Researcher: What surface does the binder cover?

Modeller: A mostly helical face of a Burkholderiales diguanylate cyclase, with a hydrophobic patch beside a stretch rich in arginine. All structures and binding effects here come from prediction, not from experiment.

Researcher: The target sequence is: MRISLSRGLDSGPGELDVELFEYSLDWLLEAHRRYGEPVFSLICLRLSNMPQVAAALGEAQGQALVDSLLVRFVDSVRAADRCTQTGDDTLWLLLPYTDGEARMKVEQRLRRLSDLFEDQSPAIGLQVGGVTAPMDLRMHEDAGILMERVASRLS

The starting minibinder, of 88 residues, is: MSEAELALRAFKALNKLFIELRDWFVRRMKEKGVPKENEDELYDEFLEIYDEFIEEYGLNGFNFEDFDEDGMDEIKRRFEEVLDKVAQ

A model of the two together, with the target as the first chain:
């Protein structure tokens, strides 16, 4: 299920199809490799234990909660940022002109949102991970390879 | 009511507060004629001030039902200070 952008925000980030998101990321990767700029960050958020949430709330309410959380995560970044959703449970954020310190602040903000549910039964599991150019880049990674690496290292 | 349903109600109420404050802040940015190039930085400051305020008032759990007009006035005062620095 895709996130609806009809949340009424004027300054929220633009949601892209996954293909357009990957194209944008490839463009930033190539620009950074070739010219040393811009600095940018990539964040992945994944909600785990969605089946347990659905069992506790019922399918409709469980999905509504997940969708609302994803929208709230998108509301926690700037209009200039870009986002995409992969599957029902995973949100990607592309943050131009965002260094590692700024990325960590964004990650901390997103984690604080999940802390609202830390002691609930069932607890919503939020996994977050990210990288920042140039510090975390490896040679010869395209967008797909980089996204796979980030998704494999969520915590 | 289950713990999950109570958590959902708490999240909805806290999210409603966030939306109201965000809409107010964005409207005030436009009213003050904030330059477009400064909007993203100001939105980041809004998010940080909101998070600090929620933590200060103990609202980051589920204890938000007694948030009152004095608290609302105080957070809006903090937002106005940020906007006034840029809108000069």
């Amino acid at each position: 299920m895709r996130i609806s952008l009809s949340r009424g925000l004027d300054s929220g980030p633009g949601e892209l199809d996954v293909e357009l998101f990957e194209y944008s990321l490839d463009w930033l990767l190539e620009a950074h490799r070739r010219y040393g700029e811009p600095v940018f960050s990539l964040i992945c958020l994944r909600l785990s234990n969605m089946p347990q949430v659905a069992a506790a709330l019922g399918e409709a309410q469980g999905q509504a909660l997940v969708d609302s959380l994803l929208v709230r995560f998108v509301d926690s970044v700037r209009a200039a940022d870009r986002c995409t959703q992969t599957g029902d449970d995973t949100l990607w954020l592309l943050l131009p002109y965002t260094d590692g310190e700024a990325r960590m602040k964004v990650e901390q903000r997103l984690r604080r949102l999940s802390d609202l549910f830390e002691d609930q039964s069932p607890a919503i599991g939020l996994q977050v991970g990210g990288v920042t150019a140039p510090m975390d880049l490896r040679m010869h990674e395209d967008a797909g390879i980089l996204m796979e690496r980030v998704a494999s290292r969520l915590s | 009511m289950s713990e999950a349903e109570l958590a959902l109600r708490a999240f909805k109420a806290l999210n409603k507060l966030f939306i109201e404050l965000r809409d107010w802040f964005v409207r005030r940015m436009k009213e003050k004629g904030v330059p477009k190039e400064n909007e993203d930085e100001l939105y980041d400051e809004f998010l940080e001030i909101y998070d600090e305020f929620i933590e200060e008032y103990g609202l980051n759990g589920f204890n938000f039902e007694d948030f009152d007009e004095d608290g609302m006035d105080e957070i809006k005062r903090r937002f106005e200070e940020v906007l006034d620095k840029v809108a000069q």

In the binder's first helix, Glu3 grazes target Gln120 and Ser121, and Ala7 rests on Phe117 and Gln120. Could E3S+A7L strengthen binding?

Modeller: No, predicted binding falls sharply. The mutant has no reliable pose, so no contacts explain the loss or single out either mutation. The starting design remains the current lead.

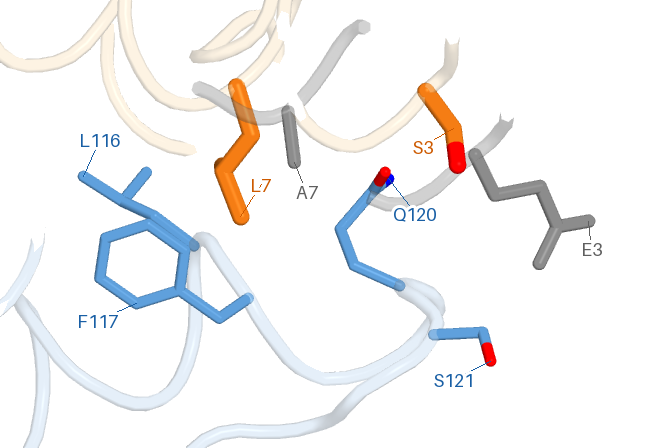
E3S+A7L near target Phe117, Gln120 and Ser121, with old side chains gray, new ones orange and target residues blue. In every panel, a dashed line is a polar contact in that particular model; some don't hold up in repeat predictions, and the text doesn't count them.

Researcher: Does E3S+A4L+F18H weaken binding? Binder Ala4 touches target Leu57, and Phe18 lies against Arg72 and Asp75.

Modeller: No, binding is predicted to be stronger, and this becomes the current lead. Ser3 hydrogen-bonds to target Gln120. Leu4 reaches Leu57, Gln120 and Pro122, with a backbone hydrogen bond to Gln120. His18 keeps Arg72 and hydrogen-bonds to Asp75. Fuller packing and better polar pairing probably help, though the mutations share the credit.

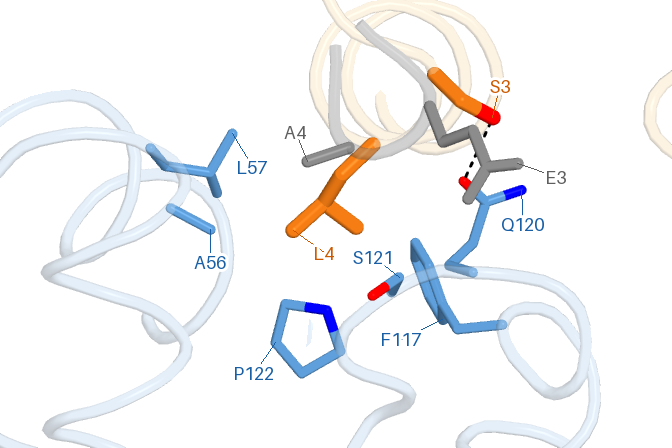
E3S and A4L near target Leu57, Gln120 and Pro122.

Researcher: Is L4Q+I19W expected to raise affinity? Binder Leu4 has those contacts, while Ile19 only brushes target Val71.

Modeller: No, a large decrease is expected, with no dependable pose. Polar glutamine may suit the Leu57 and Pro122 surface poorly, but the bulky tryptophan could also be responsible.

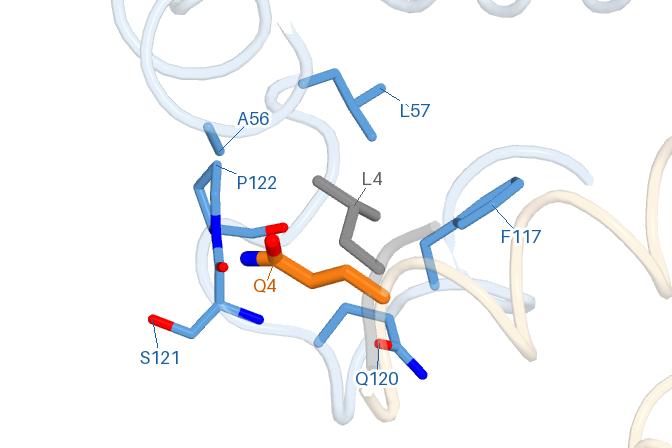
L4Q, laid onto the earlier pose, near target Leu57, Gln120 and Pro122.

Researcher: Could F11N+D40A improve binding? Binder Phe11 covers target Ser68, Leu69, Leu116 and Phe117, and Asp40, in the second helix, touches Arg78.

Modeller: No, predicted binding drops steeply, and the pose is uncertain. Plausibly asparagine leaves the hydrophobic patch poorly covered, while alanine removes a negative charge beside Arg78.

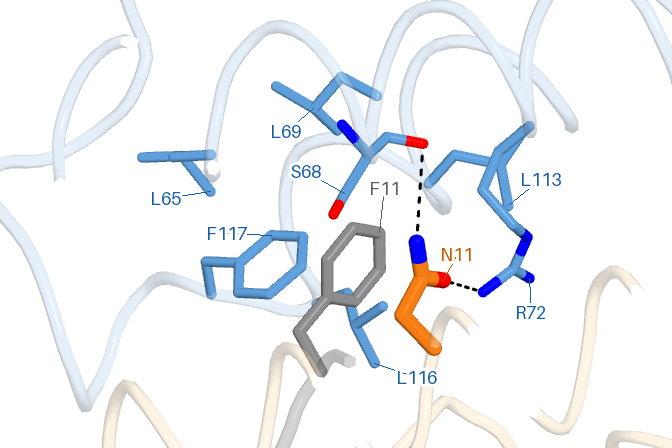
F11N near target Leu69, Leu116 and Phe117.

Researcher: I wonder whether E48D makes a weaker binder. Glu48, in its second helix, forms a salt bridge with target Lys105.

Modeller: A stronger one, by prediction, and it becomes the current lead. Asp48 bridges to both Lys105 and Arg109. This mutation stands alone, and the shorter side chain seems to place the same charge better.

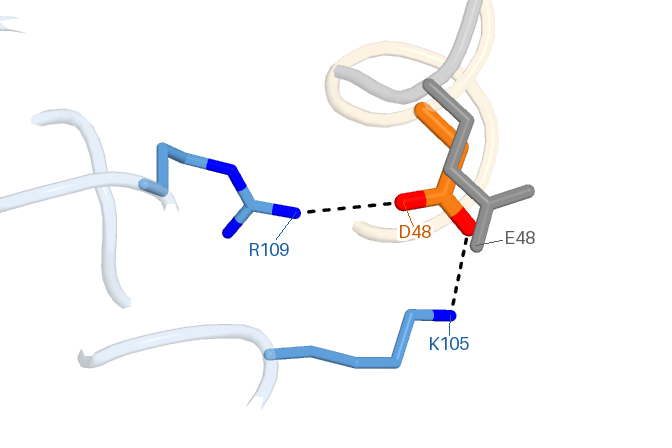
E48D beside target Lys105 and Arg109.

Researcher: Should we expect higher affinity from D51L+D70E? Binder Asp51 forms salt bridges with target Arg109 and Arg112. Asp70, in the fourth helix, has no lasting target contact.

Modeller: No, much lower affinity is expected. Leu51 lies against both arginines and Leu113, and Glu70 still makes no steady contact. The salt bridges go, as do binder Ser3's hydrogen bond and the Phe117 contacts of Leu4 and Ala7. Which mutation causes the drop is unclear.

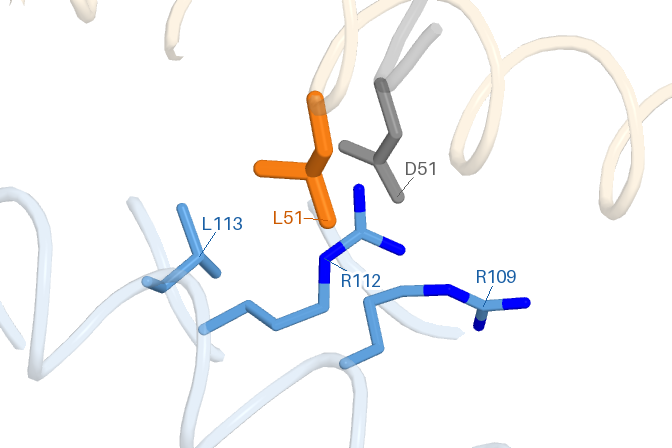
D51L among target Arg109, Arg112 and Leu113.

Researcher: Might E5L+F11Y+K12I boost binding? Binder Glu5 touches target Leu57 and hydrogen-bonds to Gln61, Phe11 covers the hydrophobic patch, and Lys12 skims Ala64 and Ser68.

Modeller: No, predicted binding is far weaker. Leu5 keeps only a nonpolar contact with Gln61, Tyr11 touches the same residues as phenylalanine, and Ile12 hardly meets Ser68. The lost hydrogen bond or a hydroxyl in greasy surroundings could be the cost.

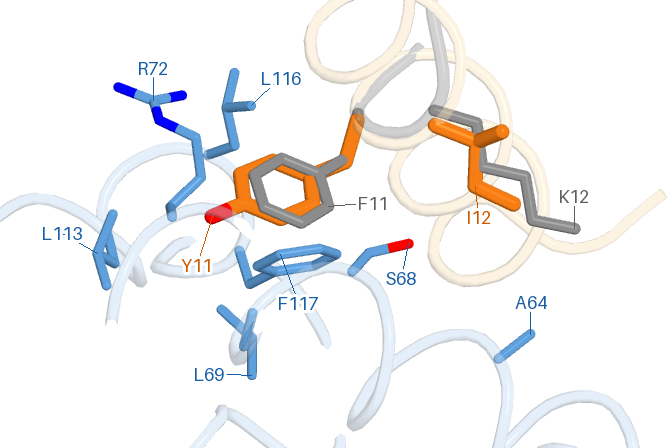
F11Y and K12I near target Ser68, Leu69, Leu116 and Phe117.

Researcher: Would F11I+L14I+D51L weaken binding? Binder Phe11 and Asp51 sit as before, and Leu14 lightly touches target Arg72 and Leu116.

Modeller: No, it is predicted to strengthen binding, making this the current lead. Ile11 contacts target Ser68, Leu69, Arg72 and Phe117, Ile14 rests on Arg72, and Leu51 again meets Arg109, Arg112 and Leu113. Binder His18 switches its hydrogen bond from Asp75 to Arg72. Arginine's long hydrocarbon stem can support such nonpolar packing. D51L also appeared in a losing mutant, so its partners evidently matter.

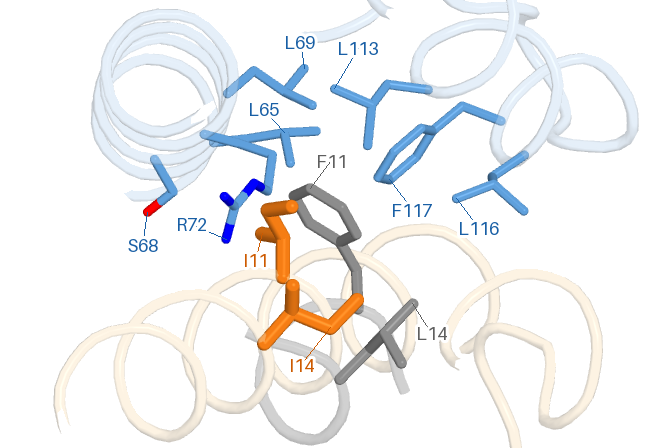
F11I and L14I near target Leu69, Arg72 and Phe117.

Researcher: Is I14L+V26A+Y43L expected to increase affinity? Binder Ile14 rests on target Arg72 and Tyr43 on Arg78, while Val26 has no regular target partner.

Modeller: No, a large decrease is expected. Leu14 adds Phe117, but neither Ala26 nor Leu43 holds a target contact, and binder Asn15 and His18 lose their hydrogen bonds to Arg72. A looser hold on those arginines may explain it.

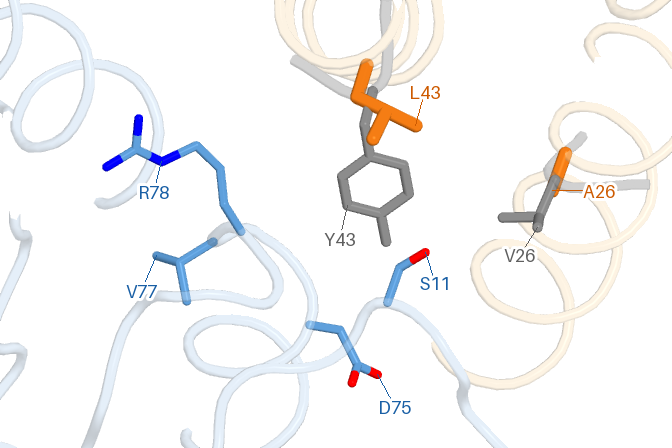
V26A and Y43L near target Asp75, Val77 and Arg78.

Researcher: Could M1E+D44K help binding? Binder Met1 sits at the tip without steady target contact, and Asp44 bridges to target Lys105 and Arg109.

Modeller: No, predicted binding is much worse, and no convincing pose emerges. Lysine would face positive charges, so repulsion is a likely cause, although M1E is not tested separately.

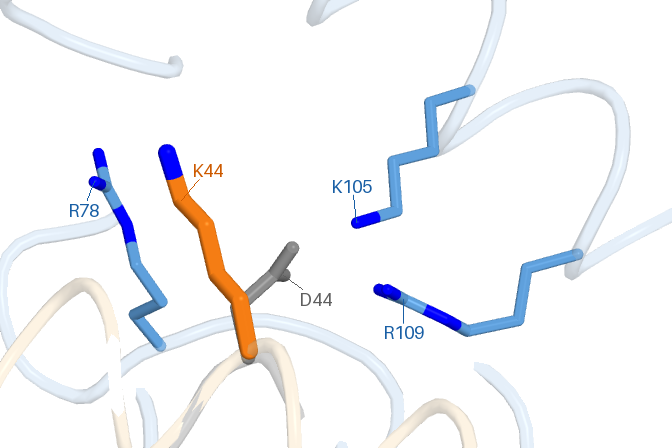
D44K, laid onto the earlier pose, near target Arg78, Lys105 and Arg109.

Researcher: Does D44Q+L47I make a weaker binder? Besides Asp44's salt bridges, this involves binder Leu47, which nestles against target Ser76, Val77 and Arg109.

Modeller: Yes, far weaker in the prediction. Gln44 touches Arg78 and hydrogen-bonds to Arg109 and the Ser76 backbone, while Ile47 loses Val77. The pose shifts, and binder Ser3 and Leu4 let go of Gln120. Neutral hydrogen bonds may be poor substitutes for charge here.

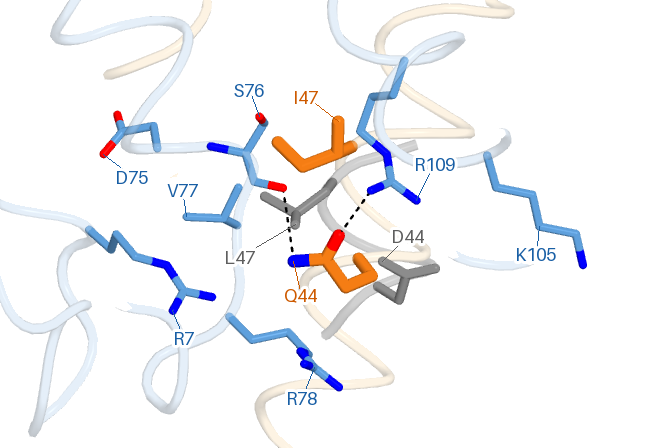
D44Q+L47I near target Ser76, Val77, Arg78 and Arg109.

Researcher: Is D40E expected to raise affinity? Binder Asp40 touches target Arg78.

Modeller: No real change is expected, so the current lead keeps Asp40. Glu40 forms a salt bridge with Arg78, but perhaps competition from water leaves little net gain.

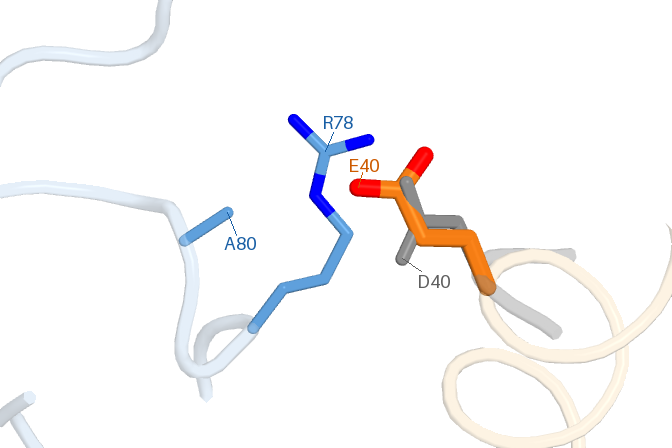
D40E beside target Arg78 and Ala80.

Researcher: Could Y43M+I54F+L59R tighten binding? Binder Tyr43 leans on target Arg78, Ile54 grazes Leu116, and Leu59, in the third helix, covers Leu116 and Phe117.

Modeller: No, predicted binding stays about level, and the current lead stands. The pose shifts, with Met43 on target Leu9 and Asp75, Phe54 on Leu116, and Arg59 out of steady contact. New packing may offset what is lost.

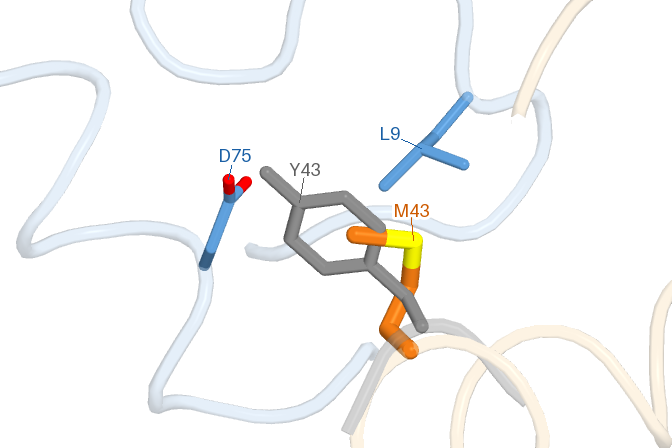
Y43M near target Leu9 and Asp75, with the old binder laid onto the new pose.

Researcher: I wonder whether N15S+D48N+L51V weakens binding. Binder Asn15 touches target Val71 and hydrogen-bonds to Arg72 and the Ser68 backbone. Asp48 bridges to Lys105 and Arg109, and Leu51 reaches Arg109, Arg112 and Leu113.

Modeller: Yes, predicted binding is much weaker. Ser15 retains only Arg72, Asn48 trades its salt bridges for a hydrogen bond to Arg109, and Val51 falls short of Leu113. Each gives something up, and the losses probably add together.

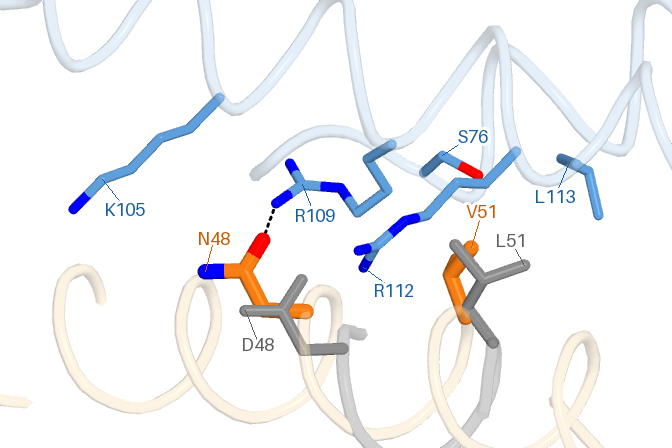
D48N and L51V near target Lys105, Arg109, Arg112 and Leu113.

Researcher: Is L59H expected to increase affinity? Binder Leu59 lies on target Leu116 and Phe117.

Modeller: No, a decrease is expected. His59 makes no lasting contact, suggesting that leucine's nonpolar cover helps. The mutant with Arg59 stayed level, but had other mutations and a different pose to compensate.

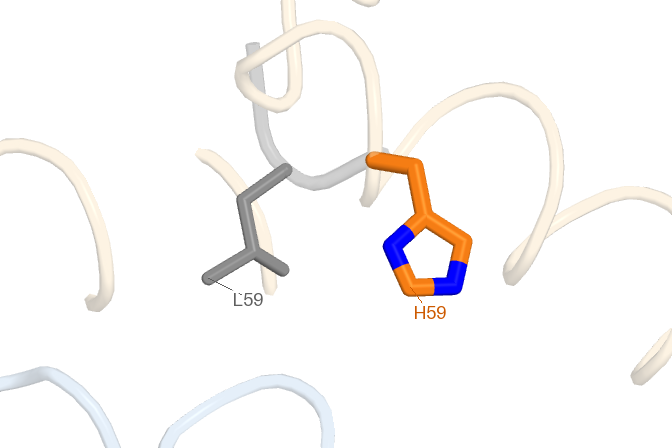
L59H, with the old binder laid onto the new pose and no target residue close enough to draw.

Researcher: Could A7L+I54V boost binding? Binder Ala7 touches target Phe117, and Ile54 only skims Leu116.

Modeller: Yes, predicted binding improves, and this becomes the current lead. Leu7 spans target Leu65, Phe117 and Gln120, and Val54 settles on Leu116, although binder Glu55 comes near the like charge of Asp115. A7L was in a losing mutant earlier. Perhaps the smaller Ile11 now leaves it room, but nothing isolates that effect.

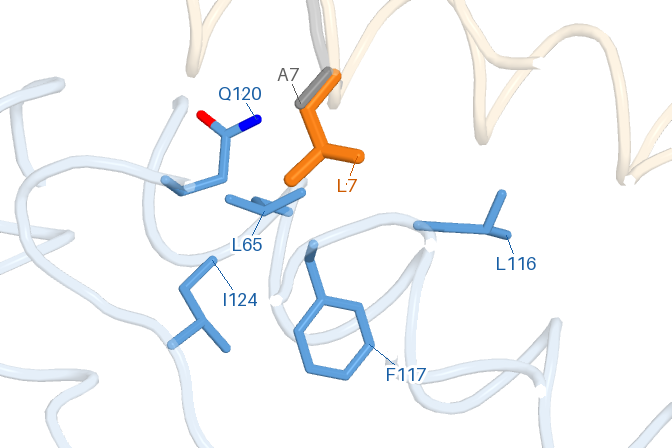
A7L near target Leu65, Phe117 and Gln120.

Researcher: Which design is best overall?

Modeller: That last mutant, carrying E3S+A4L+A7L+F11I+L14I+F18H+E48D+D51L+I54V. It has a confidently modelled interface and far better predicted binding than the start.

Its sequence is: MSSLELLLRAIKAINKLHIELRDWFVRRMKEKGVPKENEDELYDEFLDIYLEFVEEYGLNGFNFEDFDEDGMDEIKRRFEEVLDKVAQ

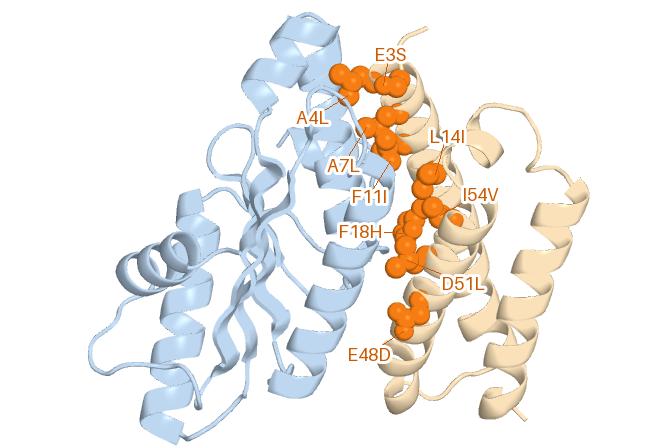
The final complex, with the target pale blue, the binder pale orange and side chains that differ from the start as orange spheres.

Researcher: What does this target want from a binder?

Modeller: The predictions favor aliphatic side chains at binder positions 4, 7, 8, 11, 54 and 59, covering target Leu57, Leu65, Leu69, Leu116 and Phe117. They favor hydrogen-bonding residues alongside, with binder Ser3 at Gln120, and Asn15 and His18 at Arg72, where Ile14 also packs.

On the basic stretch, they favor aspartates at binder positions 44 and 48 facing target Arg109, either acid at 40 facing Arg78, and leucines at 47 and 51 reaching Val77 and Leu113.

They argue against histidine at binder position 59 and, less firmly because the mutations came in groups, against polar groups at 4 or 11 and against removing or reversing the charge at 44 or 48. An extra salt bridge need not improve predicted binding, and a mutation that loses in one combination can belong to a winning one.